The target was a sequence from the Arabidopsis thaliana G-type lectin S-receptor-like serine/threonine-protein kinase SD3-1: EIQLGSKLVVGENTLWVSNNGDFALGFFNPPGLLNRFSIGIWFNSNSIPYDQRKVVWVAGAGVVVSDNSSYFELTRNGELVLFDSLLGVPVWNSKTNRFSVSSALLRDDGNLVLLKDREEIVWQSFG

The starting binder was an antibody Fv: VH: QVQLQESGPGLVKPSQTLSLTCSFSGGSISSGGYYVGWIRQPSGKGLEWLAHIYYSGSTSYNPSLKSRLTISKDTSKNQVSLKITSVTAADTAVYFCARVRYDFWSGYSSMDVWGQGTLVTVSS VL: DIQMTQSTSSLSASVGDRVTITCRASQSIRSYLSWYQQKPGKAVKLLIYAASSLQSGVPSRFSGSGSGTDYTLTISSLQQEDFATYFCQQYYNLPLTFGQGTKLEIK

This is the structural model for those sequences.
Amino acid sequence: EIQLGSKLVVGENTLWVSNNGDFALGFFNPPGLLNRFSIGIWFNSNSIPYDQRKVVWVAGAGVVVSDNSSYFELTRNGELVLFDSLLGVPVWNSKTNRFSVSSALLRDDGNLVLLKDREEIVWQSFG
Amino acid sequence: QVQLQESGPGLVKPSQTLSLTCSFSGGSISSGGYYVGWIRQPSGKGLEWLAHIYYSGSTSYNPSLKSRLTISKDTSKNQVSLKITSVTAADTAVYFCARVRYDFWSGYSSMDVWGQGTLVTVSS
Amino acid sequence: DIQMTQSTSSLSASVGDRVTITCRASQSIRSYLSWYQQKPGKAVKLLIYAASSLQSGVPSRFSGSGSGTDYTLTISSLQQEDFATYFCQQYYNLPLTFGQGTKLEIK
């Protein structure tokens, strides 16, 4: 379960992983783009080379950041925010600051969800 | 081992379309983690990047030449092609193809295998 | 477009010399830089990627360093086969751009 204030940073190669390990959420370099990074969810199998992994969801329908200090954060206000540190601006957010989000979860079906009271889904990536 | 070989017409008249082919051996153009790029070097001048094509079919072009360039691939022939329309004497150069390695995590990319190059002269 | 400048177009040296070739970018390229070796009649060879990482099969006398806008290729003890033209290339942003080249010649 992903707590408020949790952050992924380009270049650190850290991931949010589903409980059963089948799905991962993290930064990747979209094919055909140079020095650009998106947040995506993919199948997290050791038997699939990373360059052949199918990305099943991308934040903001493929918006990118351009710097290895850029980050993806579940803010203390309950928003998912993709921030471009070179430009100094957010490029995408989930618009959930009024949803009383308490945490996030990458589910075993690959769906990223935002939870109220750690149980009620108030936002989801597959929605 | 992966090897690349360019082939082209040698001589092209002004205003015609220049067509180049890059042939792969010892590996596939469909291998994940790689792009194919075209680079040229006019006599006595530096290297100029022209275009990329990824195994998925995505493409990127040098903006200074974009309206005249088309890059494509033929997976069944293990070949990548470049066309340059409306050529002039300024298009006379040695043309190289190269395999571009990209990294899923970092976005580093580099041309890790090059062909030997093919000279194309544009002359009336 | 990011301009890559190699201030020295030609450099004379003797076998056994330590040689340094420099490359400057017009803006920070954050180590997204490669070094290439070009000899007449031969395929271009990748020497260094990511500013300092040695390509497989390249002799350890080659090394790369630098960050931000300033990068250096070093050959610690020059060999006869190292006389060639050396290019830097940035891959931080499109279009990809190359330095003008530094020709390393026998003194």

The target site comprised a loop spanning N29 to F37, strand residues including F28 and W42, a helical segment from Y50 to Q52, and loop residues such as D67 and N68. Numbering was sequential along each chain and followed no antibody scheme. All structures and all effects on binding were computed, not measured.

## Mutant 1

Light L94Y left predicted target engagement as poor as that of the starting design, which remained the template. Neither could be placed reliably on the target, so no contacts could be assigned.

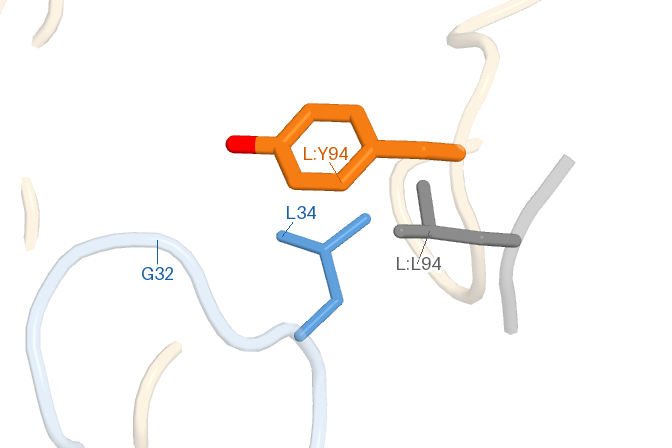
Light L94Y is shown with the old side chain gray, the new one orange, and target G32 and L34 blue. These views use one predicted model apiece and draw its polar contacts as dashes; the discussion ignores those that don't recur across predictions.

## Mutant 2

The heavy Y35H variant showed equally poor predicted binding and was dropped. With a smaller, more polar ring in CDR-H1, the binding mode remained unresolved.

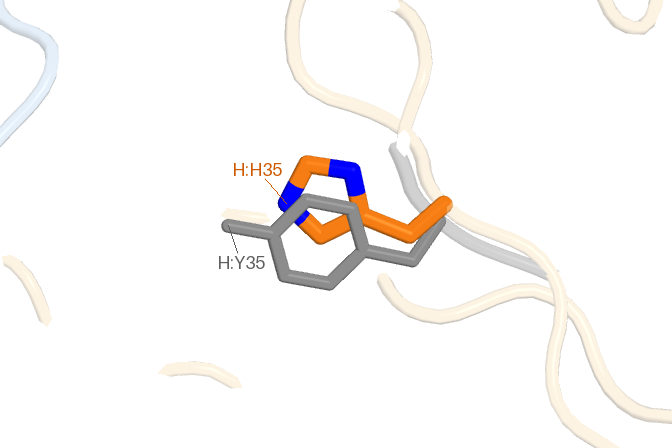
Heavy Y35H is shown with the old binder laid onto the new pose and no target residue in range.

## Mutant 3

With heavy S58I + heavy W105F + light L94Y, predicted binding was greatly enhanced, and this mutant became the template. A defined interface emerged. Heavy I58 in CDR-H2 rested against target P31, and heavy F105 in CDR-H3 against target W42 and Y50. Light Y94 in CDR-L3 lay along target G32 and L34 and hydrogen-bonded to the G32 backbone.

These largely nonpolar side chains plausibly suited the proline, leucine and aromatic surfaces they covered. No single mutation could be credited, although light L94Y alone had been insufficient.

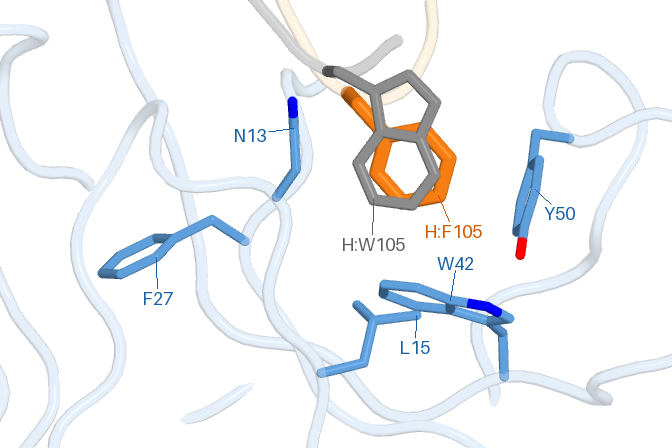
Heavy W105F is shown with target N13, L15, F27, W42 and Y50.

## Mutant 4

Heavy I58V probably reduced predicted engagement and was not kept. Isoleucine had packed against target P31, whereas valine, one carbon shorter, only grazed P31 and G32. Other contacts shifted in both directions, but looser packing on the proline was a plausible cost.

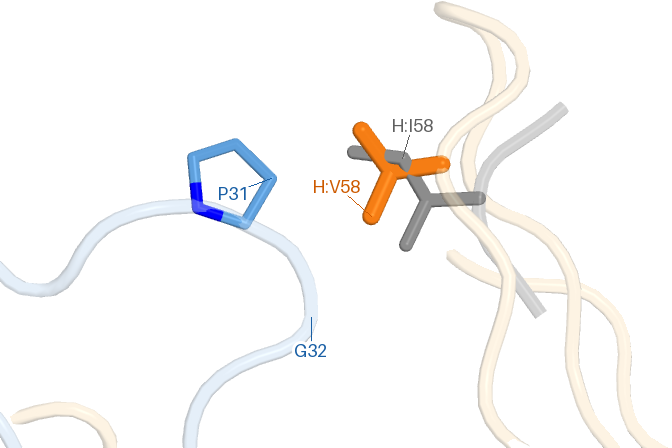
Heavy I58V is shown with target P31 and G32.

## Mutant 5

The heavy G27F + heavy F104W + light S53N variant showed reduced predicted binding and was discarded. Heavy F104 in CDR-H3 had sat among target F28, W42, Y50 and V55, with a main-chain hydrogen bond to N29. Tryptophan retained these contacts and also reached target D51, while the other two positions stayed free of lasting contact. Hydrogen bonds to target D51 and Q52 appeared elsewhere, so the contacts did not explain the decline.

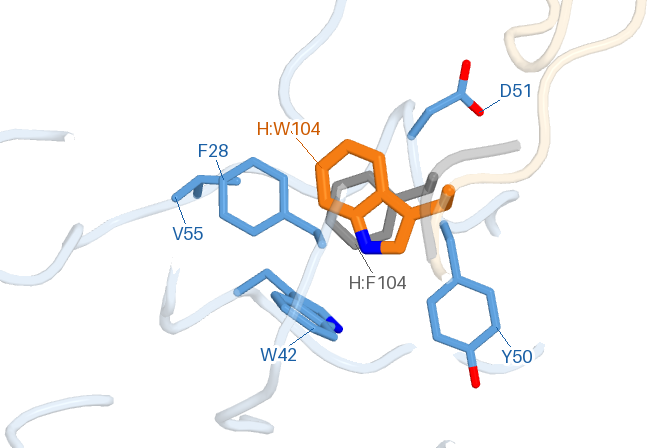
Heavy F104W is shown with target F28, W42, Y50, D51 and V55.

## Mutant 6

With heavy S31T + heavy F104W, modelled binding was diminished, and the template stood. Heavy W104 again reached target D51, and heavy position 31 made no stable contact with either side chain. Light R30 lost a hydrogen bond to the target D67 backbone, but other contacts formed, leaving the cause unclear.

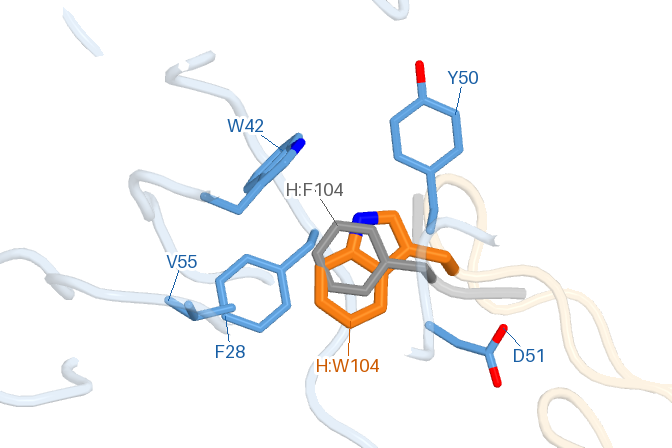
Heavy F104W is shown among target F28, W42, Y50, D51 and V55.

## Mutant 7

Heavy S60N + heavy F104W + heavy S106R improved predicted engagement, and all three mutations were carried forward. In CDR-H2, heavy S60 had only brushed target G32, whereas the longer asparagine packed against it and hydrogen-bonded to its backbone. Heavy W104 repeated its earlier contacts. Heavy R106 skimmed target F37, as serine had, and also G11.

Because heavy F104W had featured in two poorer mutants, the gain more likely depended on one or both of its new partners, though neither was tested alone.

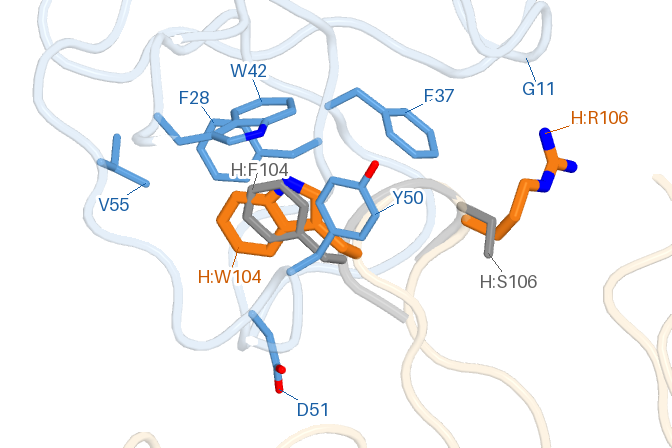
Heavy F104W + heavy S106R is shown with target G11, F28, F37, W42, Y50, D51 and V55.

## Mutant 8

The heavy Y35E + light Y91F variant showed sharply reduced predicted binding and was rejected. Heavy Y35 had hydrogen-bonded to the target G32 backbone. Glutamate scarcely reached G32, and the bond from heavy N60 disappeared too. Light F91 packed more closely on target L34 than tyrosine had. The loosened hold on G32 was the likelier cause, although the mutations were not separated.

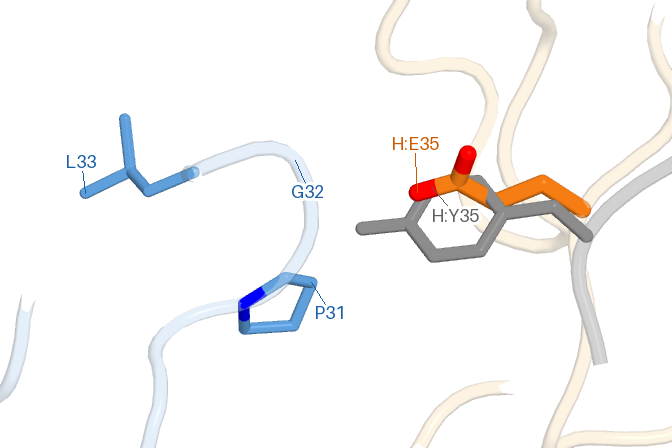
Heavy Y35E is shown with target P31, G32 and L33.

## Mutant 9

With light Q55E, predicted binding was essentially preserved, and the template was unchanged. Neither residue at this CDR-L2 position made lasting contact with the target, consistent with the added charge mattering little.

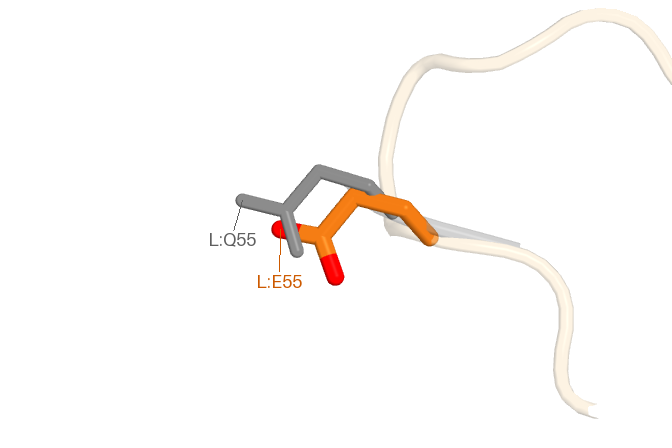
Light Q55E is shown with no target residue close enough to draw.

## Mutant 10

Heavy S110A + light S31N gave predicted engagement comparable to the template and was not adopted. Neither position engaged the target steadily before or after. Light R30 lost its hydrogen bond to target N68 at no evident cost.

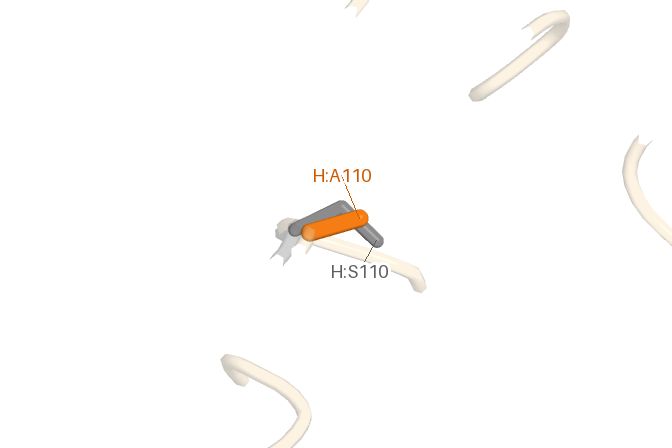
Heavy S110A is shown with no target residue in range.

## Mutant 11

The light S53N + light Y92N variant showed roughly unchanged predicted binding and was set aside. Light Y92 had packed against target N35, whereas asparagine hydrogen-bonded to it through its own backbone. Light position 53 stayed off the interface. Light R30 left target N68 and approached the like-charged target R36, while light Y91 gained a backbone hydrogen bond to N35. These changes may have offset one another.

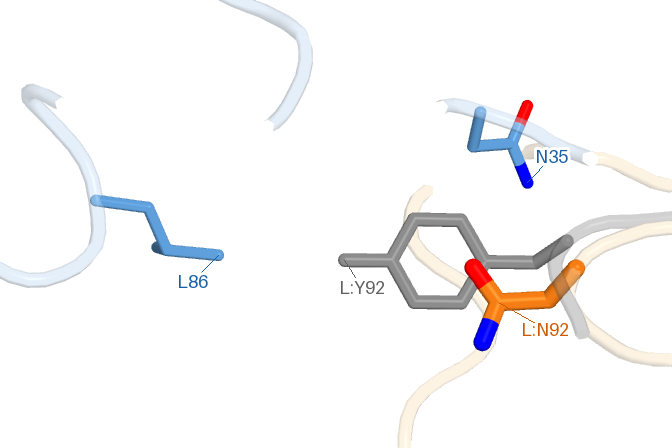
Light Y92N is shown with target N35 and L86.

## Mutant 12

With heavy S109E, predicted binding was enhanced, and the mutant became the template. Neither serine nor glutamate at this CDR-H3 position touched the target consistently, so contacts did not account for the gain. An indirect effect on loop shape or charge balance was possible.

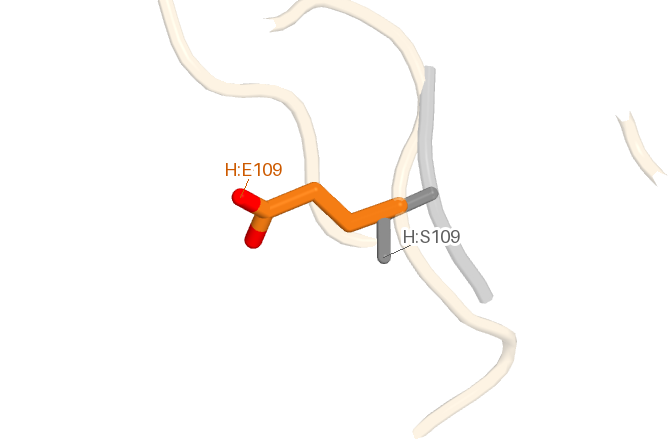
Heavy S109E is shown with no target residue close enough to draw.

## Mutant 13

Heavy Y35S + heavy I58Y greatly reduced predicted engagement and was not retained. Serine lost the hydrogen bond from heavy Y35 to the target G32 backbone, and the bulky heavy Y58 only glanced off target P31, where isoleucine had fitted closely. Heavy Y54 and Y55 also lost their hydrogen bonds to target D51. New contacts elsewhere with target G11 and G32 apparently failed to compensate. Either mutation, or both, could have been responsible.

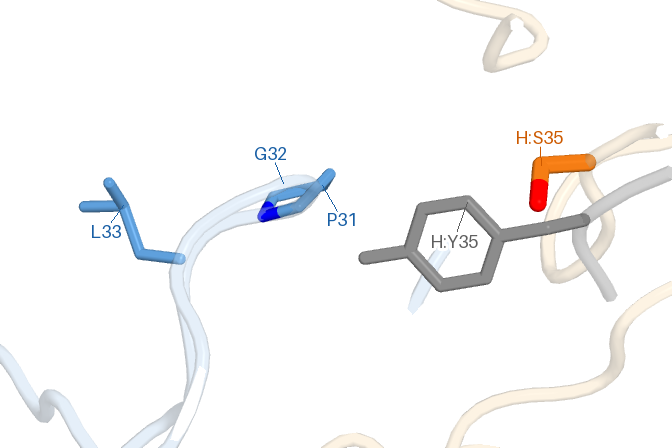
Heavy Y35S is shown with target P31, G32 and L33.

## Mutant 14

The light Y32N variant showed little change in predicted binding, and the template was kept. Tyrosine in CDR-L1 had packed against and hydrogen-bonded to target D67, whereas asparagine bonded to target N35. The salt bridge from light R30 to D67 was also lost, suggesting that the D67 contacts were replaceable.

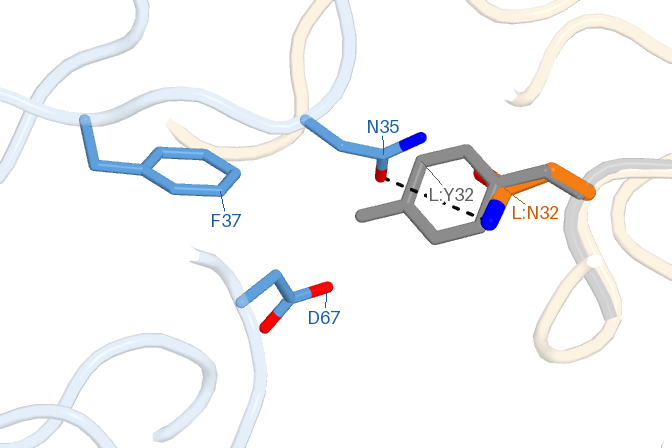
Light Y32N is shown with target N35, F37 and D67.

## Final design and site preferences

Mutant 12 was the best design, with a confidently modelled interface and far better predicted binding than the start. It carried heavy S58I + S60N + F104W + W105F + S106R + S109E and light L94Y: VH: QVQLQESGPGLVKPSQTLSLTCSFSGGSISSGGYYVGWIRQPSGKGLEWLAHIYYSGITNYNPSLKSRLTISKDTSKNQVSLKITSVTAADTAVYFCARVRYDWFRGYESMDVWGQGTLVTVSS VL: DIQMTQSTSSLSASVGDRVTITCRASQSIRSYLSWYQQKPGKAVKLLIYAASSLQSGVPSRFSGSGSGTDYTLTISSLQQEDFATYFCQQYYNYPLTFGQGTKLEIK

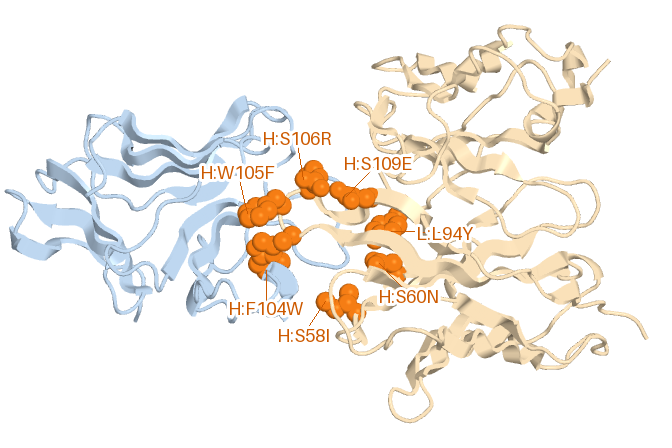
The final complex is shown with the target pale blue, the binder pale orange and the mutated side chains as orange spheres.

The predictions favored a close hold on the target loop at P31 and G32. Heavy I58 supplied a branched nonpolar side chain for the proline, while heavy Y35, heavy N60 and light Y94 offered hydrogen bonds to the glycine backbone. They also favored aromatic residues at heavy 104 and 105 against target W42 and Y50, though tryptophan was never shown to be better than phenylalanine at 104. Heavy Y54, Y55 and Y102 added contacts around target N29, P31 and D51, and glutamate was preferred at heavy 109 without stable contact.

Light positions 32 and 92 tolerated asparagine. The changes to avoid were short or acidic replacements for heavy Y35 and smaller or bulkier ones for heavy I58, although that evidence came from double mutants and one uncertain single mutant.